# Nanobody variants against an integrase DNA-binding domain

The target was an integrase DNA-binding domain-containing protein from Pseudomonadota, possibly a single domain of it.

Target sequence: MVLTNTAIRHAKPRAKNYTLPDFDGLALFVNTKGTKSWHFRFSWAGKQPRISLGTYPEIGLRNARALRDIARAQVAKGIDPRDQRRLERNAKLLAERTPS

Starting nanobody: QVQLVESGGALVQPGGSLRLSCAASGFTVSDYSMRWYRQAPGKEREWVAAIIRFLNLITYEDSVKGRFTISRDDARNTVYLQMNSLKPEDTAVYYCAAADELFDDDDDDYDPYEHWGQGTQVTVSS

Here is the predicted structure of the unmutated complex.
């Protein structure tokens, strides 16, 4: 299933939360208050967790897909996209190994 | 208990500056997406700035780009909004919000609901 800008813009809140799937783990989550959040679902340690990549409209469909692709690449490398401290530490350690 | 307390709102003249603070307790701000919203009288609440936990991506609403800066102090568990070149149209109650980014796949109905502060009033008036 592939999202369109029209479907995103016209999505209205319902009595229960719901999702509009895109592809490769990306979906738009619509809560009962009408908040539209970009979720990326991935496989990790035998489970299927999700992360938030931001909200619509500040993150549009094209940018949400770009962020999804970045997160997918991290998962493919064994990097947990939920672990921000580990990502920052790895970046810091790399900087210390490359003198300016 | 998750709690967000905004502070720093004041009356300022156009062109002035303010720094808003959002002190968090019950969770670590670096583990959440942190956002600022504002609501002017008679208008809907609108987003202003965010630090999205993924990549610490910082985003701004177009009318505040270049004037407002969102930042995070992990040692004080506090998020800031530095507001420069303030205009009368920036007059609003400013709210801090936090969104949980961790979901359990077994709960498809789980809403990573936002936690909200009480708000702090900013008034820009000549």
């Amino acid at each position: 299933m592939v999202l369109t800008n029209t479907a995103i813009r016209h999505a209205k809140p319902r009595a229960k939360n719901y999702t509009l799937p895109d592809f490769d783990g990306l979906a738009l989550f619509v809560n009962t208050k009408g908040t539209k959040s970009w979720h990326f679902r991935f496989s990790w340690a035998g489970k299927q967790p999700r992360i938030s990549l931001g909200t619509y409209p500040e993150i549009g469909l094209r940018n949400a897909r770009a962020l999804r692709d970045i997160a997918r690449a991290q998962v493919a490398k064994g990097i947990d996209p939920r672990d921000q401290r580990r990502l920052e530490r790895n970046a810091k350690l790399l900087a210390e190994r490359t003198p300016s | 208990q998750v709690q967000l307390v905004e502070s720093g709102g004041a009356l300022v003249q156009p062109g002035g500056s303010l720094r808003l603070s959002c002190a968090a307790s019950g969770f670590t701000v670096s583990d959440y997406s942190m956002r600022w919203y504002r609501q002017a009288p008679g208008k809907e609440r609108e987003w202003v700035a965010a630090i999205i936990r993924f990549l610490n991506l910082i985003t701004y609403e177009d009318s505040v780009k270049g004037r407002f800066t969102i930042s995070r102090d992990d040692a004080r568990n506090t998020v800031y909004l530095q507001m420069n070149s303030l205009k009368p149209e920036d007059t609003a109650v400013y709210y801090c919000a936090a969104a949980d980014e961790l979901f359990d796949d077994d709960d498809d109905d789980y809403d990573p609901y936002e936690h909200w502060g009480q708000g702090t009033q900013v008034t820009v008036s000549s």

The site spanned target strands carrying His39 and Arg50 through Gly54, a loop containing Glu58 and Ile59, and a helical face around Leu67. The binder's CDR2 initially lay across strand, loop and helix, while CDR3 covered the neighbouring strand surface. Numbering is sequential along each chain and follows no antibody scheme.

All structures and binding effects here were computed, and none was measured. Each design was made from, and compared with, the best so far, called the baseline.

## The strands and the adjoining helix

Mutating Pro112 to Ser in CDR3 gave a predicted loss. The proline had only grazed target His39, yet the variant could not be placed reliably. Proline restricts the backbone, so it may have helped shape the loop, and it was retained.

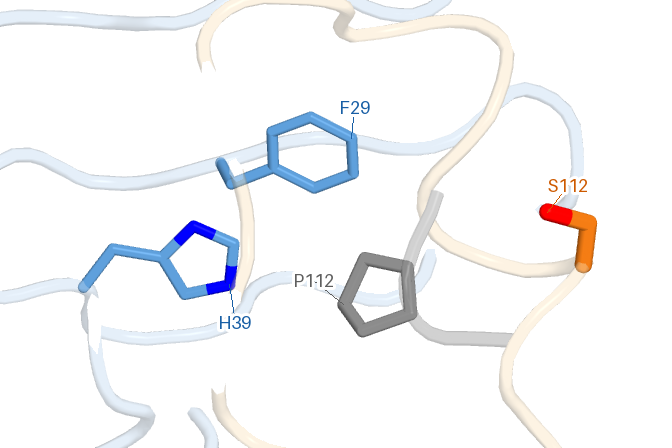
Pro112 to Ser near target Phe29 and His39, overlaid on the earlier pose, with the old side chain gray, the new orange and target residues blue. These views use one predicted model apiece and draw its polar contacts as dashes; some don't hold up in repeat predictions, and the text doesn't count them.

Ile52 to Leu in CDR2 left the ranking about the same and was not kept. Leucine still lay against target Gly54 and Ile59 but gave up Leu53, suggesting some tolerance for a different shape of equal size.

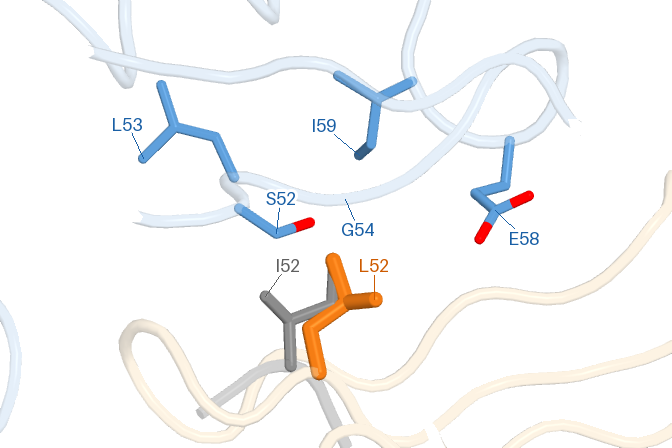
Ile52 to Leu beside target Leu53, Gly54 and Ile59.

Phe54 to Tyr, also in CDR2, ranked higher and became the baseline. The ring kept its packing against target Ile51, Leu53 and Leu67, lost that with Ile70, Ala71 and Pro81, and now hydrogen-bonded to Gln74. A hydroxyl may suit the polar rim of this hydrophobic patch.

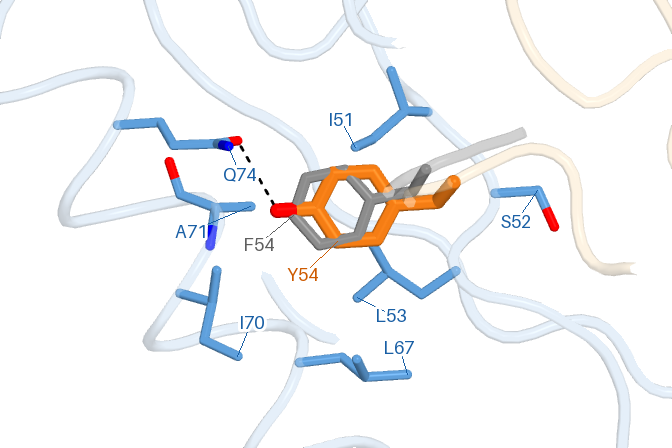
Phe54 to Tyr among target Ile51, Leu53, Leu67 and Gln74.

Combining Thr59 to Arg in CDR2 with Glu101 to His in CDR3 made binding less likely, by the model, and both were dropped. The threonine had brushed target Glu58 and Ile59, and the glutamate had rested on target Gly54. The variant had no dependable pose, and neither mutation could be singled out.

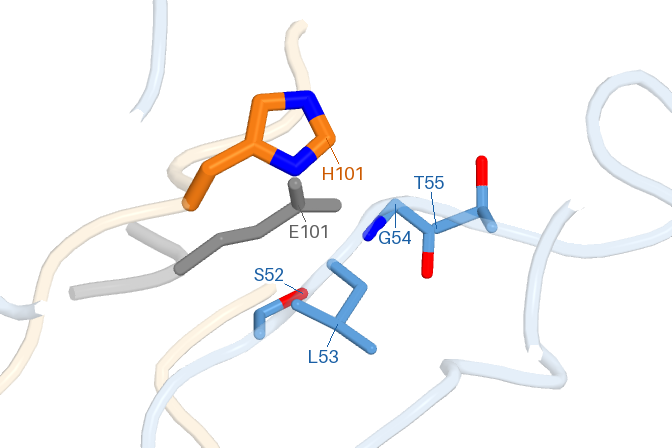
Glu101 to His beside target Ser52, Gly54 and Thr55.

Tyr110 to Phe in CDR3 made no appreciable difference, so the baseline stood. Tyrosine had skimmed target Phe29. Phenylalanine also approached target Asn31, Ser37, His39 and Ser52, but all these contacts were light, and the hydroxyl seemed dispensable.

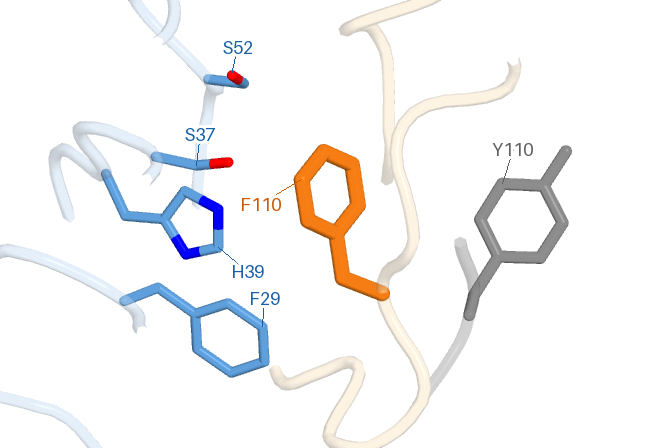
Tyr110 to Phe near target Phe29, Ser37 and His39, overlaid on the new pose.

Pairing Asn56 to Gly in CDR2 with Tyr110 to Phe produced a predicted gain, and both were carried forward. Binder Phe110 now packed against target Ser37 and made a backbone hydrogen bond to Asn31. Elsewhere, binder Leu102 met target Arg85 and binder Asp104 formed a salt bridge with target Arg86, while Tyr54 lost its bond to target Gln74.

Since Phe110 alone had been neutral, Gly56 apparently mattered, by itself or in combination. Neither residue at position 56 held a steady target contact, so glycine may have acted by easing a turn in the loop.

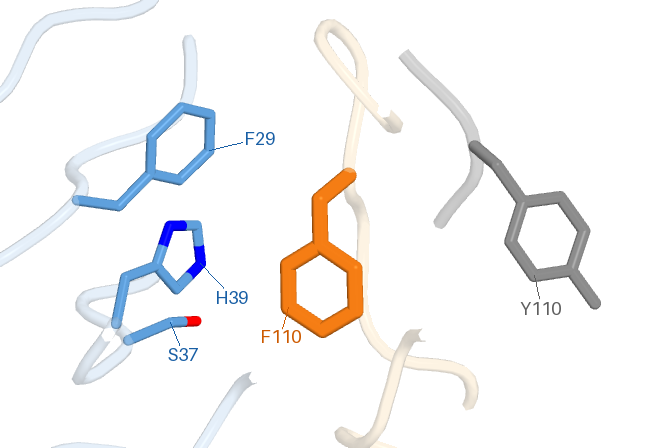
Tyr110 to Phe with target Phe29, Ser37 and His39, overlaid on the new pose.

## The helical face and its borders

Reverting Tyr54 to Phe ranked lower, so tyrosine stayed. The pose shifted, with the ring keeping target Leu53 and Leu67 but exchanging Arg85 for Ile51 and Ala71. This baseline had no hydrogen bond from Tyr54 to target Gln74, so that bond could not explain the difference.

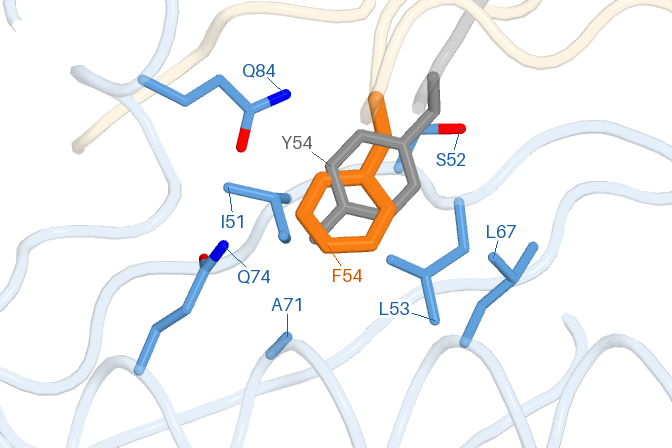
Tyr54 to Phe among target Ile51, Leu53, Leu67 and Ala71.

With Leu57 to Phe in CDR2, the design was more likely to bind, by the model, and became the baseline. Phenylalanine kept leucine's contacts with target Asn63 and Leu67 and added Ile59, plausibly filling the space between helix and loop better. Binder Tyr54 gained target Ala71 and recovered its bond to Gln74, while binder Thr59 settled against target Glu58. Salt bridges from binder Asp104 and Asp108 to target Arg86 and Arg50, respectively, disappeared.

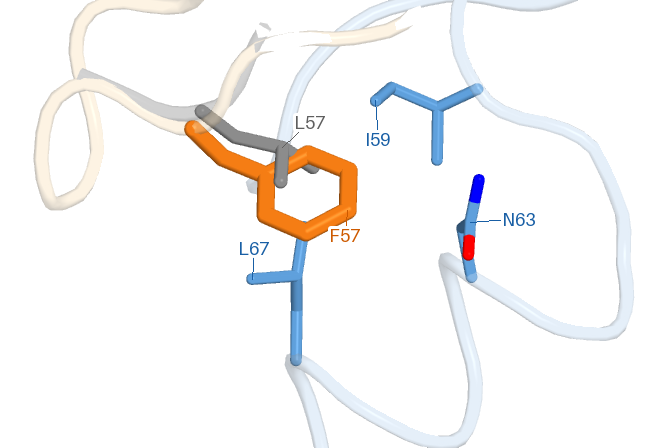
Leu57 to Phe beside target Ile59, Asn63 and Leu67.

Glu101 to Tyr in CDR3 brought a large predicted loss and was discarded. Glutamate had lightly touched target Ser52, Gly54 and Thr55. Tyrosine packed against that serine, but binder Phe103 lost target His39, and binder Asp111 lost its salt bridge to target Lys33. The bulky ring may have displaced the rest of CDR3.

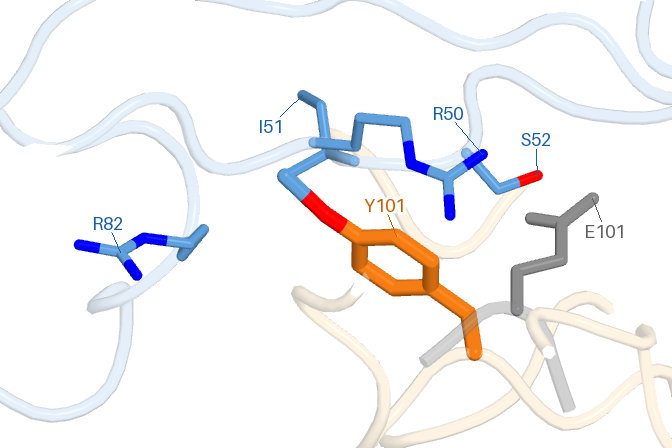
Glu101 to Tyr near target Arg50, Ile51 and Ser52, overlaid on the new pose.

Tyr54 to Phe, now in the Phe57 background, ranked about level and was not adopted. Both rings contacted target Ile51, Leu53, Leu67 and Ala71, and only the hydrogen bond to Gln74 went. The hydroxyl's value thus seemed to depend on the surrounding binder residues.

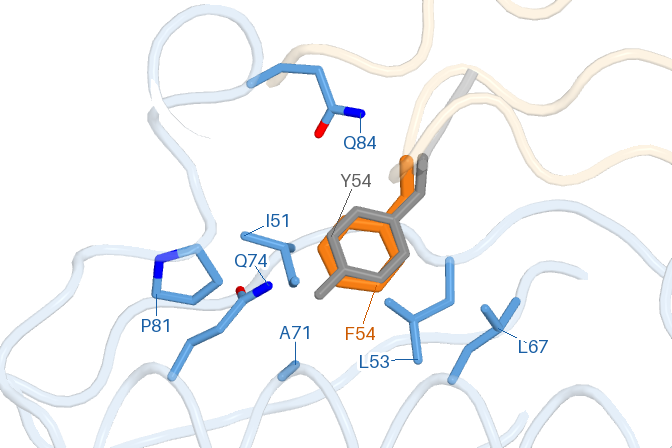
Tyr54 to Phe with target Ile51, Leu53, Leu67, Ala71 and Gln74.

A design carrying Arg53 to Trp in CDR2 and Asp104 to Thr in CDR3 ranked far lower and was set aside. The arginine had only grazed target Gln84 and Glu88, and the aspartate had no stable target partner. The variant could not be positioned with confidence, which those sparse contacts did not explain.

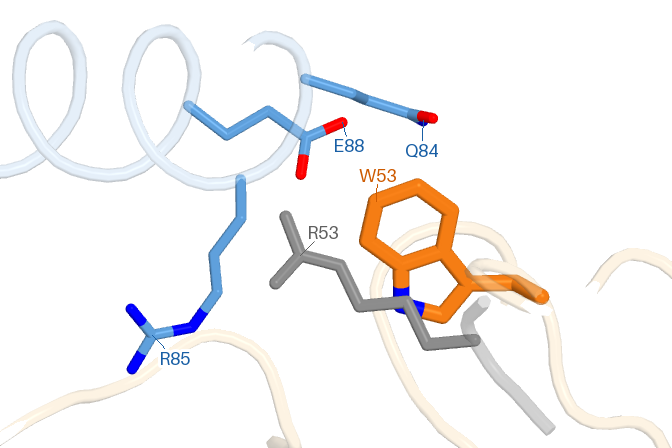
Arg53 to Trp near target Gln84, Arg85 and Glu88, overlaid on the earlier pose.

Asp31 to Asn in CDR1, together with Tyr54 to Asn, made binding far less likely, by the model, and neither was kept. Binder Asn54 left the hydrophobic patch to hydrogen-bond with target Glu88. In the shifted pose, binder position 31, previously unengaged, met target Lys92, and binder Tyr32 reached target Lys92 and Glu96. Meanwhile binder Leu55, Phe57 and Thr59 lost target Ile70, Ile59 and Glu58, respectively. Removing the ring may have unseated CDR2, although the mutations were not separated.

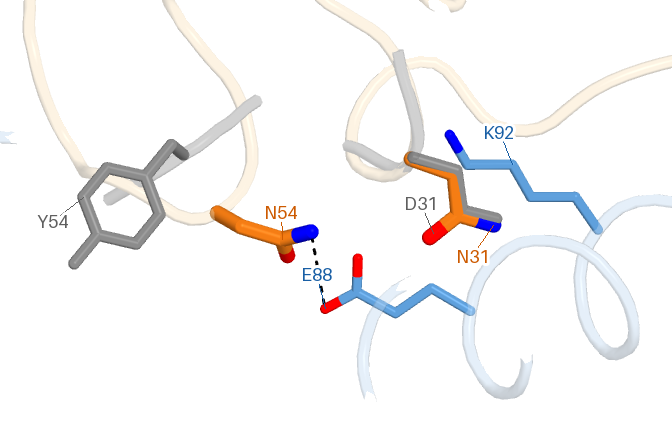
Tyr54 to Asn and Asp31 to Asn with target Glu88 and Lys92, overlaid on the new pose.

Changing Arg53 to Asp along with Phe103 to Ile in CDR3 gave a large predicted loss, leaving the baseline unchanged. Arginine had sat loosely by target Gln84 and Glu88, and phenylalanine against target His39 and Arg50. No convincing pose emerged, and this design alone could not assign the cause.

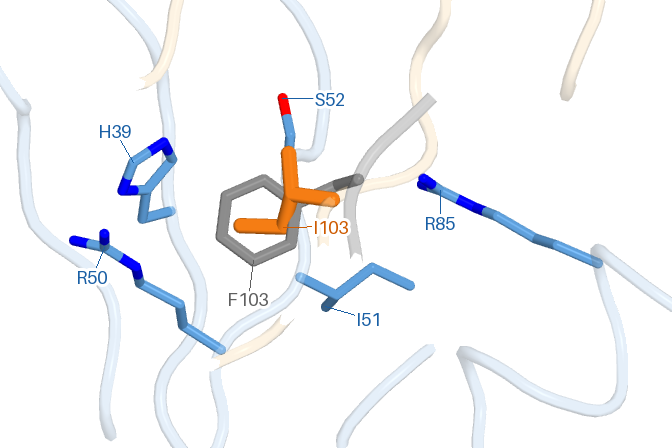
Phe103 to Ile near target His39, Arg50, Ile51 and Ser52.

On its own, Arg53 to Trp ranked far lower and was rejected. Arginine's light contacts with target Gln84 and Glu88 gave way to an uncertain pose, so this mutation was damaging even without Thr104. Arginine might offer longer-range attraction to target Glu88 or support the binder's own loops.

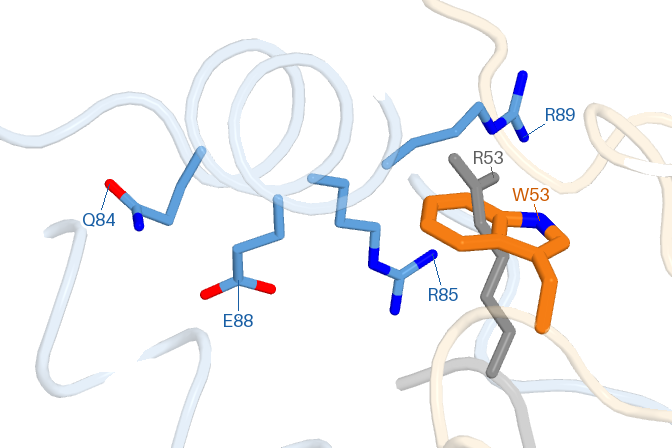
Arg53 to Trp beside target Gln84, Arg85, Glu88 and Arg89.

Phe57 to Pro caused a large predicted loss, and phenylalanine stayed. The ring had covered target Ile59, Asn63 and Leu67, whereas the proline variant found no reliable placement. Proline probably both removed that packing and strained the CDR2 backbone.

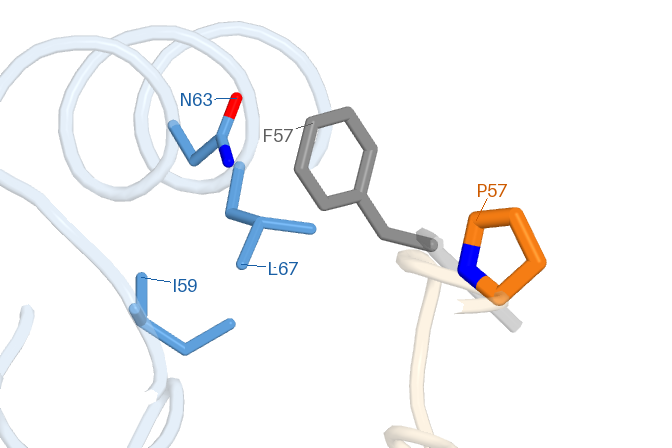
Phe57 to Pro beside target Ile59, Asn63 and Leu67.

## The strand surface and the interface rim

Phe103 to Ile alone ranked higher and was carried forward. Isoleucine kept target His39 and Arg50 and added Ile51 and Ser52, although binder Asp105 lost its packing against target Pro49. A compact, branched side chain may fit these strands better than a flat ring. This also pointed to Asp53 as the likely liability in the earlier pair.

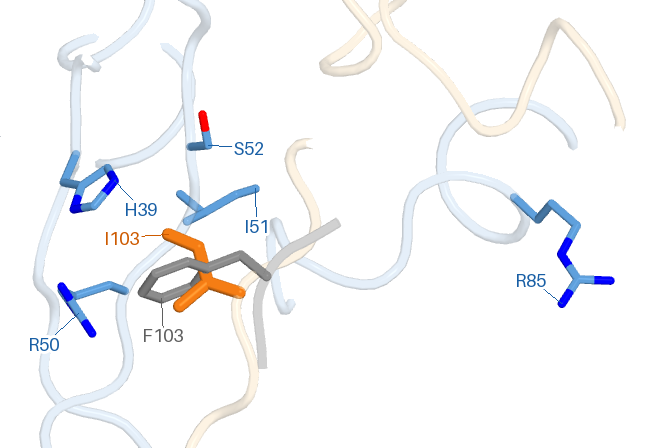
Phe103 to Ile among target His39, Arg50, Ile51 and Ser52.

After Ile52 to Trp in CDR2, the design was far less likely to bind, by the model, and was dropped. Isoleucine had fitted against target Gly54 and Ile59, but the variant had no trustworthy pose. Given that leucine had been tolerated, tryptophan was probably too large.

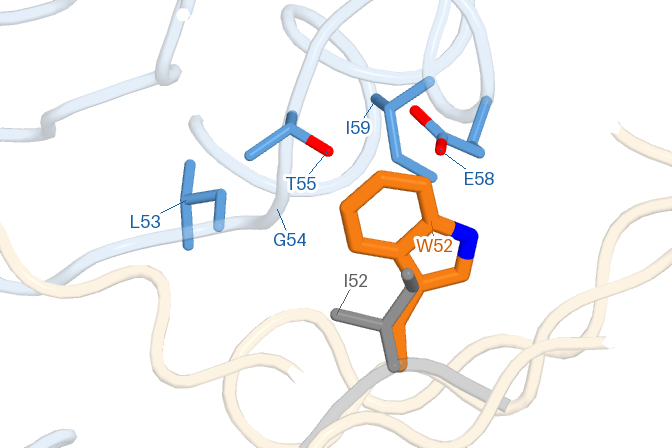
Ile52 to Trp near target Gly54, Glu58 and Ile59, overlaid on the earlier pose.

The ranking was essentially unchanged by Asp111 to Gly in CDR3, which was not kept. A salt bridge to target Lys33 gave way to a glancing contact with Asn31. Binder Asp107 also lost its backbone hydrogen bond to target Arg50, and binder Phe110 its packing with target Ser37. These contacts were either dispensable or offset by something unseen.

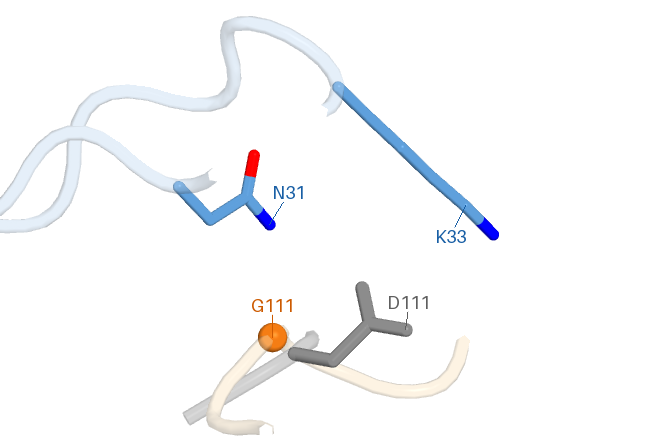
Asp111 to Gly beside target Asn31 and Lys33.

Arg53 to Glu ranked far lower, so arginine remained. It had only brushed target Gln84 in this baseline, yet the variant could not be placed with any certainty. Charge reversal may have contributed, but uncharged tryptophan had also fared badly, suggesting that losing arginine itself was the problem.

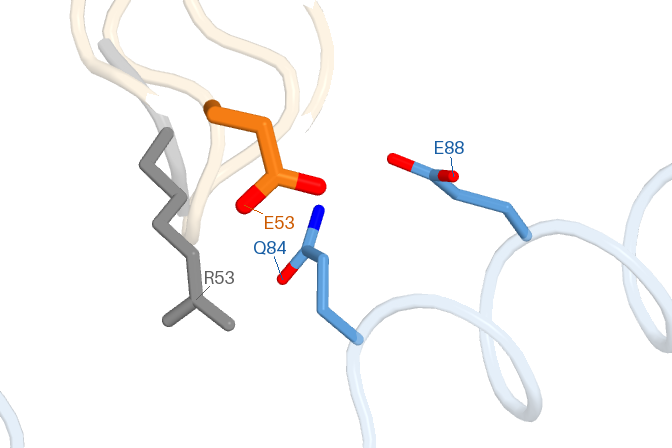
Arg53 to Glu near target Gln84 and Glu88.

## The whole interface

The best design combined Phe54 to Tyr, Asn56 to Gly, Leu57 to Phe, Phe103 to Ile and Tyr110 to Phe. It ranked far higher than the start, with moderate confidence in its predicted interface.

Final nanobody: QVQLVESGGALVQPGGSLRLSCAASGFTVSDYSMRWYRQAPGKEREWVAAIIRYLGFITYEDSVKGRFTISRDDARNTVYLQMNSLKPEDTAVYYCAAADELIDDDDDDFDPYEHWGQGTQVTVSS

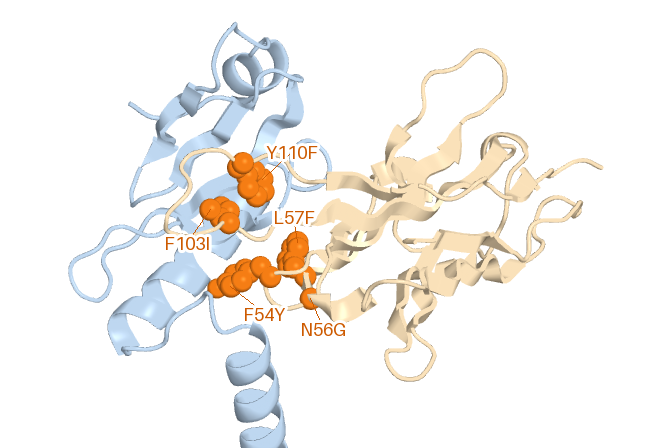
The final complex, with the target pale blue, the binder pale orange and side chains that differ from the start as orange spheres.

Against this target, the predictions favored a hydrophobic CDR2 face: an aromatic ring at binder position 54 against target Ile51, Leu53, Leu67 and Ala71, phenylalanine at 57 between helix and loop, and a medium aliphatic residue at 52 over target Gly54. Tyrosine at 54 matched or exceeded phenylalanine. In CDR3, they favored isoleucine at 103 on the strands around target His39 and Arg50, while Phe110 accompanied a gain only alongside Gly56.

Polar contacts surrounded this core. Binder Arg35, Tyr37 and Thr59 engaged target Glu58, and binder Asp105 and Asp111 paired with target Arg82 and Lys33, although the Lys33 bridge appeared optional. The predictions argued against bulky rings at binder positions 52 and 101, proline at 57 and, less certainly, a small polar residue at 54. They also favored keeping binder Arg53 and Pro112, whose faint contacts gave little warning of the cost of replacing them.